# Mutating a nanobody against holo-[acyl-carrier-protein] synthase

The target is bacterial holo-[acyl-carrier-protein] synthase.

Target sequence: MIFGIGVDLVKIPRIAAALGRFGERFKNKVFTPQEIAYCDGNSQSANNYALRFAAKEAFSKALGVGLRRHGIRWRDVEVVPTSLGRPEVRVSGRAAELCETAEIKGMFVSLTDEGDFGIAVVVLER

Starting nanobody, numbered sequentially along the chain: QVQLQESGGGLVQAGGSLRLSCAASGNLSRLNLVGWYRQAPGKERELVASIVSNIKTNYADSVKGRFTISRDNAKNTVYLQMNSLKPEDTAVYYCAASSIYLLGPSAGRPENYDYWGQGTQVTVSS

Backbone model:
Amino acid sequence: MIFGIGVDLVKIPRIAAALGRFGERFKNKVFTPQEIAYCDGNSQSANNYALRFAAKEAFSKALGVGLRRHGIRWRDVEVVPTSLGRPEVRVSGRAAELCETAEIKGMFVSLTDEGDFGIAVVVLER
Amino acid sequence: QVQLQESGGGLVQAGGSLRLSCAASGNLSRLNLVGWYRQAPGKERELVASIVSNIKTNYADSVKGRFTISRDNAKNTVYLQMNSLKPEDTAVYYCAASSIYLLGPSAGRPENYDYWGQGTQVTVSS
Repeated sequence: MIFGIGVDLVKIPRIAAALGRFGERFKNKVFTPQEIAYCDGNSQSANNYALRFAAKEAFSKALGVGLRRHGIRWRDVEVVPTSLGRPEVRVSGRAAELCETAEIKGMFVSLTDEGDFGIAVVVLER
Repeated sequence: QVQLQESGGGLVQAGGSLRLSCAASGNLSRLNLVGWYRQAPGKERELVASIVSNIKTNYADSVKGRFTISRDNAKNTVYLQMNSLKPEDTAVYYCAASSIYLLGPSAGRPENYDYWGQGTQVTVSS
């Protein structure tokens, strides 16, 4: 049964500007070490950061809470690349507690970008 | 820092039963992902069963219908009930855990587990 669906649209240049302006402070606040390593090792670094930013927003929308409310940290929500192409989401901290309370049995994410925009979709299943 | 200690292994005749226990030194309710792995001589470590919180269980095909994973957060203990044991079940059994909430196929990968027990030997005679 679908518990919730979240969608987030992000302007890639705005994420690129935040990366340039704030550097490591922005990276370490929003992204996990594994996400940083993945994005920095990729030629489309800004696109990949933007999509992960959008995925974290989409997750919170799917759960029905804001990221900053209920103690959810940006880094509690992590996009995990897989060798077969489809990304996965794993959660920790307060996000994991809320998923347990909501009895979430499935978490799905899809990412795409075109031009200056990225889109993330998250589906939570109960 | 979490420490895991397995117990309940031993020698058993084919068709018999054993119940493995995994005692956690910390608060088990904070360890969302728990798994039992096994490793036979000359083989790679393989997932036997996993449980996410008390919500989703997963089993290797070779043990479905014979093994049951469960957890008792009040006792900080995870169990593996092994029924209808076969000589092929002979292995060292390991308890593993992580604080992450991960529902996709990557939950079967050992690199997603942060804490590992020392192992307990299970030997099934024919």

All structures and outcomes here are computed predictions, and real binding may differ.

1. Q: With the starting design as the reference, what does L103→V in the binder's CDR3 loop do?

A: Predicted affinity is higher, and this variant becomes the reference. Leucine lies against target I104, K105, G106 and M107, while valine keeps the strand residues K105 to M107 and gives up I104. A short, β-branched side chain may fit this strand more neatly, with less flexibility to lose on binding.

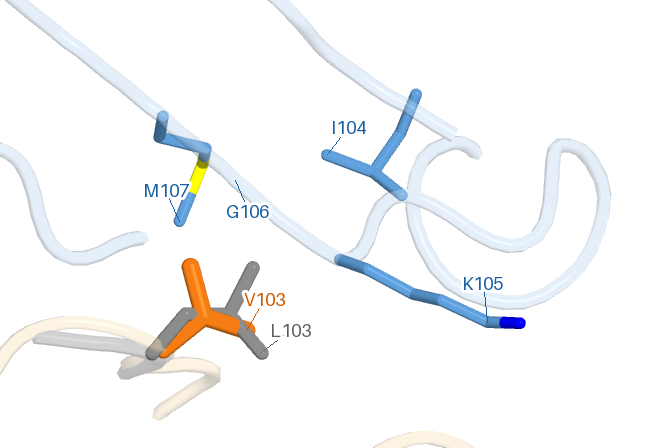
L103→V beside target I104, K105, G106 and M107, with the old side chain gray, the new one orange and target residues blue. In every panel, a dashed line is a polar contact in that particular model; some don't hold up in repeat predictions, and the text doesn't count them.

2. Q: What happens when the same position takes methionine, V103→M?

A: The mutation is predicted to diminish binding, so valine stays. Methionine still meets target K105 and G106 but loses M107, and binder K56 loses its hydrogen bond to the backbone of target K105. Leucine and methionine both trail valine, which suggests that extra length is unwelcome here.

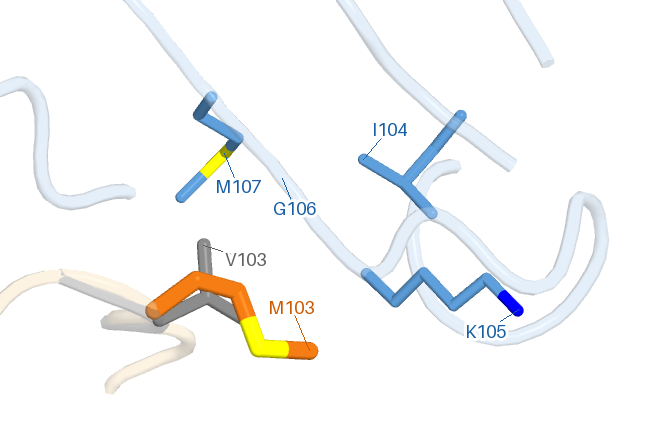
V103→M beside target I104, K105, G106 and M107.

3. Q: How do S99→T, I100→V and G104→W fare together in CDR3?

A: The calculation strongly disfavors them, and they are dropped. In the reference, binder I100 rests on target R90, while binder S99 and G104 only graze target V91 and E88, respectively. The variant cannot be placed reliably on the target, so there are no new contacts to compare. Tryptophan in place of glycine could crowd or reshape the loop, but no single mutation can be blamed.

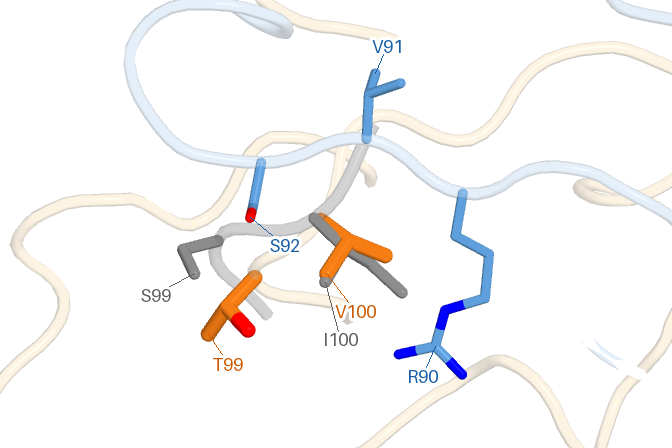
I100→V and S99→T near target R90, V91 and S92.

4. Q: What about S53→R and I55→L in CDR2, combined with S106→V in CDR3?

A: Predicted affinity is far lower, and the reference stands. Binder R53 replaces serine's hydrogen bond to E100, on a target helix, with a salt bridge. Binder L55 keeps target E103 but loses K105, and the hydrogen bond from binder K56 to that lysine's backbone goes too. Binder V106 touches target V80 and E88 and keeps its backbone bond to E88, but lacks the hydroxyl for serine's side-chain bond. These losses may outweigh the gains, which include a hydrogen bond from binder R109 to the backbone of target P81.

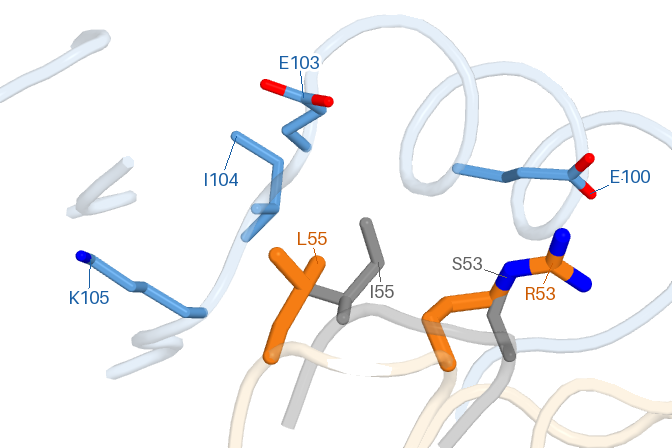
I55→L and S53→R beside target E100, E103, I104 and K105.

5. Q: Suppose R30→K in CDR1 comes with R109→Q and N112→T in CDR3. What follows?

A: The set is predicted to boost binding, and all three mutations enter the reference. Binder position 30 has no stable contact before or after, and Q109 gives up arginine's faint touch on target P81 and T82. Binder T112 only brushes target R90, where asparagine makes a hydrogen bond. Binder L102 does gain contact with target E88, but the contacts do not clearly explain the improvement or single out a mutation.

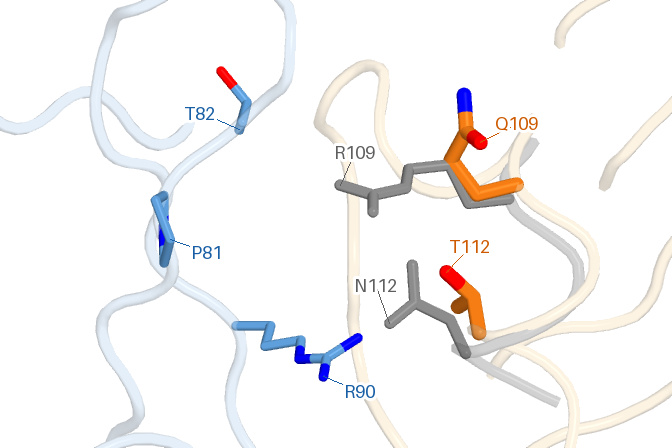
N112→T and R109→Q near target P81, T82 and R90.

6. Q: How does S53→R fare alongside the CDR3 mutations P105→L and T112→V?

A: This variant is heavily disfavored by the calculation and is set aside. Binder R53 again trades a hydrogen bond for a salt bridge with target E100. Binder L105 makes a backbone hydrogen bond to target E88, which proline cannot donate, while V112 remains at the fringe of target R90 and binder L102 slips off E88. Both variants carrying R53 do poorly, so arginine may be too large for this site, although it is never tested alone.

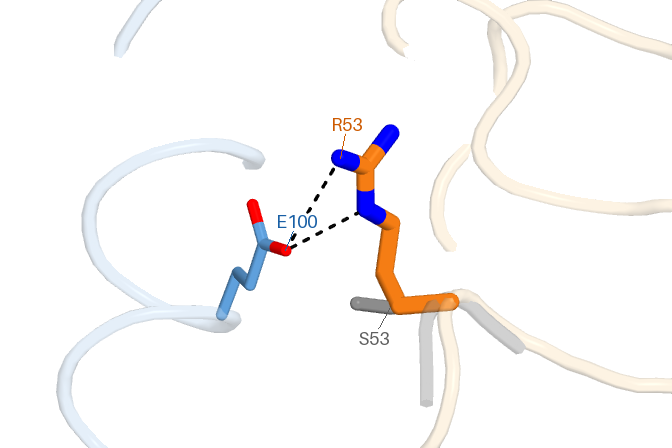
S53→R beside target E100.

7. Q: What does an aromatic ring do in CDR2, with I55→Y?

A: It is predicted to diminish binding sharply, so isoleucine stays. Tyrosine keeps isoleucine's contacts with target E103 and K105 and adds E100, and binder P105 settles against target E88. However, binder K56 loses both its hydrogen bond and its packing with target K105, and binder Y101 loses target M107. The ring seems to gain its own contact by displacing its neighbors.

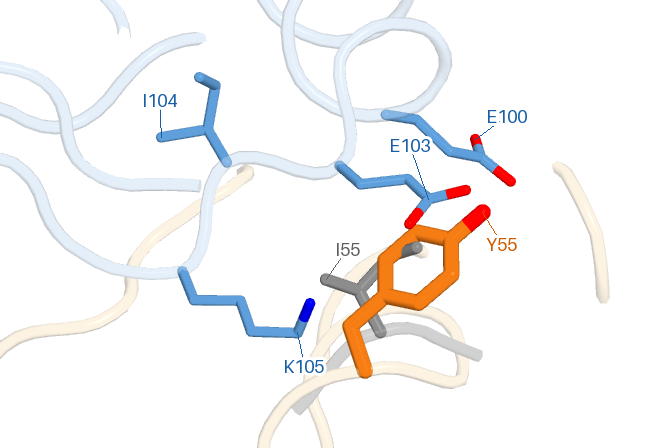
I55→Y beside target E100, E103, I104 and K105.

8. Q: What if a hydroxyl replaces a methyl group in CDR3, through V103→T?

A: Predicted affinity is about the same, and the reference keeps valine. Threonine still lies against target K105 and G106, and exchanges packing on M107 for a hydrogen bond to its backbone. Elsewhere, binder L102 loses target E88. Since threonine and valine are both small and β-branched, shape probably matters more here than strict hydrophobicity.

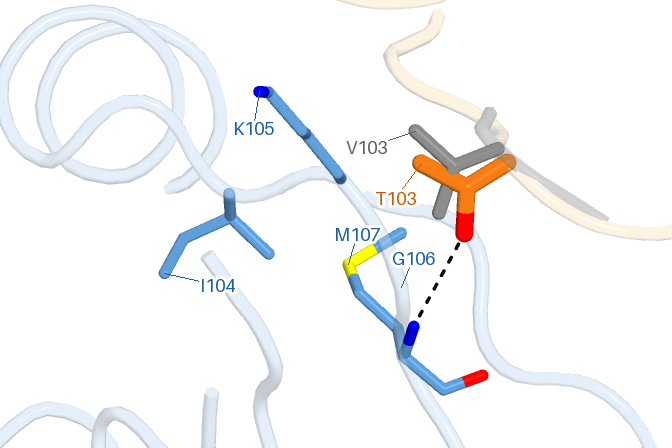
V103→T beside target I104, K105, G106 and M107.

9. Q: How does the binder respond to S106→Y in CDR3?

A: Its predicted affinity is much lower, and serine is retained. Serine bonds to target E88 through both backbone and side chain, whereas tyrosine hardly reaches that glutamate. Binder T112 gains a hydrogen bond to target R90, while binder Y101 loses target M107. Tyrosine also has a hydroxyl, but presumably holds it too far from the backbone to grip the carboxylate in the same way.

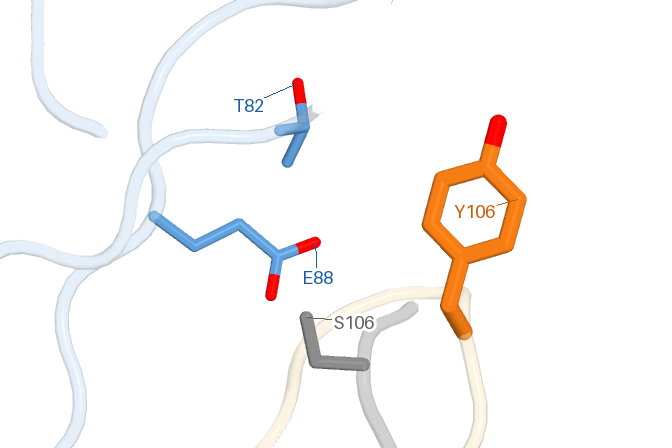
S106→Y near target T82 and E88.

10. Q: What comes of combining G104→V, S106→G and T112→V in CDR3?

A: The combination is predicted to diminish binding greatly and is not kept. In the reference, binder S106 bonds to target E88, while binder G104 and T112 skim target E88 and R90, respectively. The variant yields no trustworthy bound structure. Glycine necessarily removes serine's hydroxyl, and both variants that replace G104 lack a reliable placement. This hints that the loop needs glycine at 104, though the accompanying mutations leave that open.

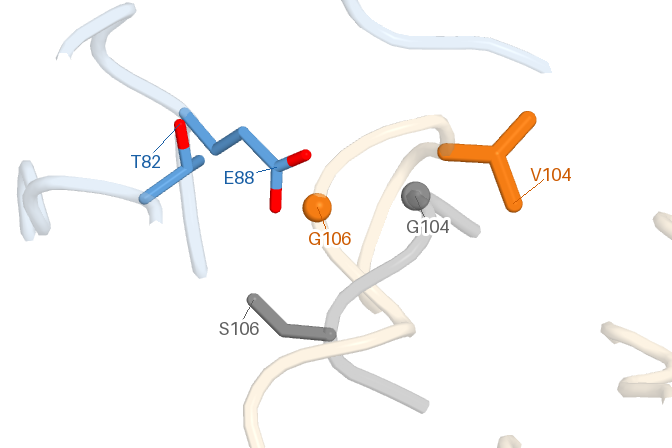
G104→V and S106→G near target T82 and E88.

11. Q: What is the effect of K56→N in CDR2?

A: The calculation disfavors it by a wide margin, so lysine remains. Like lysine, asparagine touches target K105 and bonds to its backbone, so the local contacts do not explain the result. The visible loss is between binder Y101 and target M107. Lysine's length or charge may help seat the binder as a whole.

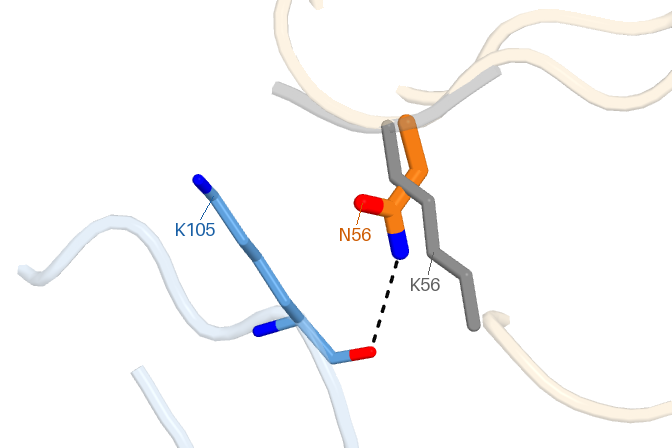
K56→N beside target K105.

12. Q: What does I55→L do on its own?

A: Predicted affinity is lower, and the reference is unchanged. Leucine meets target E103 and K105 as isoleucine does, but the neighboring binder K56 stops packing against K105. Tyrosine disturbs the same neighbor, so isoleucine's particular shape may be what lets both CDR2 residues fit.

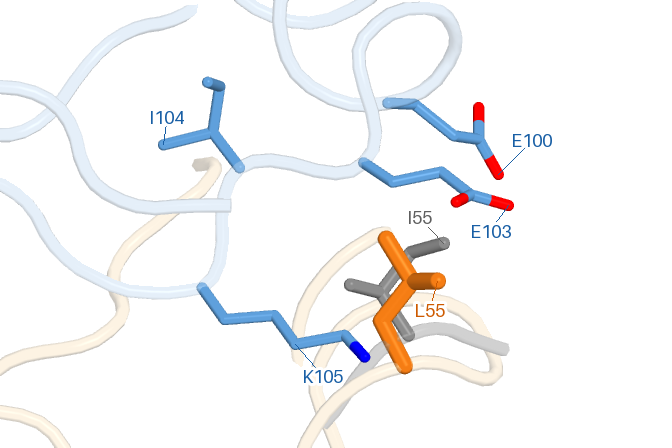
I55→L beside target E100, E103, I104 and K105.

13. Q: Over in CDR1, how does N32→H fare?

A: It is favored by the calculation and joins the reference. Asparagine scarcely reaches A96 on the target helix, whereas histidine rests against it. Binder K30, carried since variant 5, now forms a salt bridge with target E97. The flat ring plausibly fills the space over the small alanine and draws CDR1 toward the acidic helix.

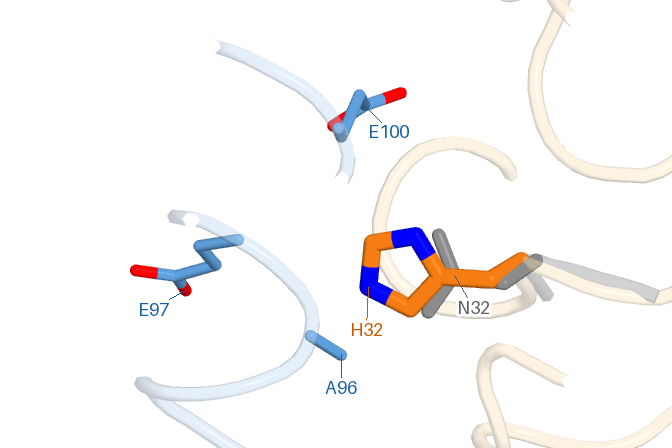
N32→H beside target A96, E97 and E100.

14. Q: What happens when I100→K puts a charge into CDR3?

A: The mutation is predicted to diminish binding, and isoleucine is kept. Both side chains lie against target R90. Binder I55 gains contact with target E100, while binder L102 loses target E88. Isoleucine can cover the arginine's hydrocarbon stem without adding charge, whereas lysine probably pays for bringing like charges together.

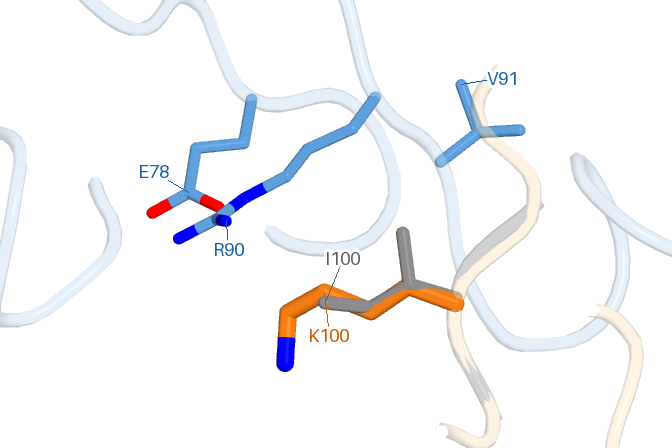
I100→K near target E78, R90 and V91.

15. Q: What does P105→H do in CDR3?

A: Predicted affinity is essentially unchanged, so proline stays. Proline only brushes target E88, while histidine bonds to it through the backbone and leans on target L84. Binder L102 loses its own contact with E88, so the gains and losses may roughly cancel.

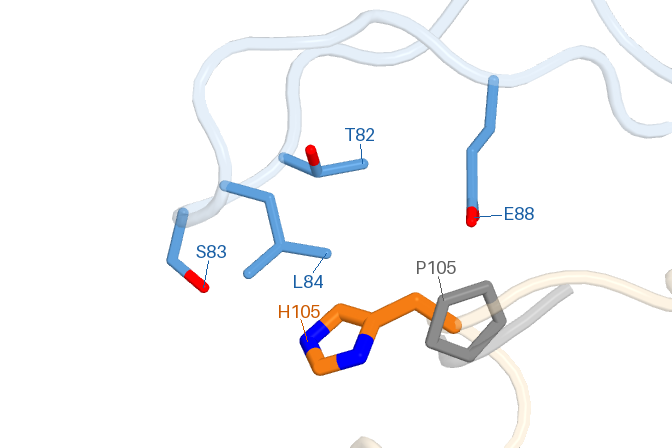
P105→H near target T82, S83, L84 and E88.

The best design is variant 13, which carries R30→K, N32→H, L103→V, R109→Q and N112→T. Its predicted affinity is far higher than that of the starting design, and its interface is modelled with confidence.

Final sequence: QVQLQESGGGLVQAGGSLRLSCAASGNLSKLHLVGWYRQAPGKERELVASIVSNIKTNYADSVKGRFTISRDNAKNTVYLQMNSLKPEDTAVYYCAASSIYLVGPSAGQPETYDYWGQGTQVTVSS

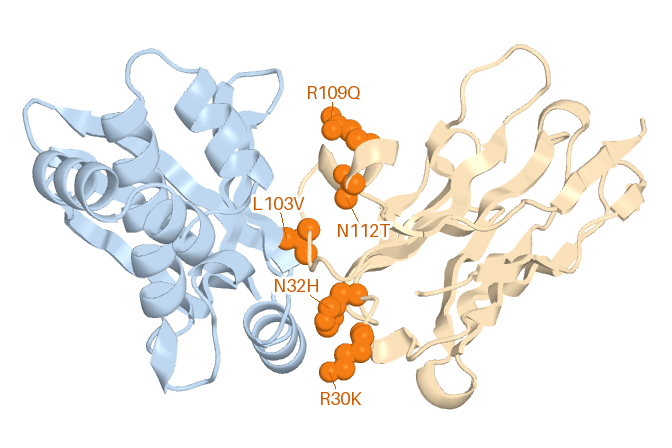
The whole final complex, with the target pale blue, the binder pale orange and side chains that differ from the start as orange spheres.

What, then, does this target want from a binder? The predictions favor a CDR3 that lies along the target's strands. At its center, binder Y101 pairs backbone to backbone with target V91, bonds to the backbone of I104, and nestles among A96, C99, E100 and M107, though no variant tests a replacement. Around it, the calculation prefers uncharged I100 against target R90, a small β-branched residue at 103 against target K105 to M107, and serine at 106 to hold target E88. Binder L102 spans target E88 and R90, and binder position 105 accepts proline or histidine.

In CDR2, the predictions favor isoleucine at 55 and lysine at 56 beside target K105, with S53 retained against target E100. In CDR1, they favor histidine at 32 over target A96, accompanied by a salt bridge from binder K30 to target E97.

They disfavor longer side chains at binder position 103, tyrosine at 55 or 106, leucine at 55, asparagine at 56 and lysine at 100. Arginine at 53, valine at 112 and replacements for G104 are suspect, but appear only in combinations. A new contact is favored only when the rest of the interface can accommodate it, so each mutation is best judged together with its effects on its neighbors.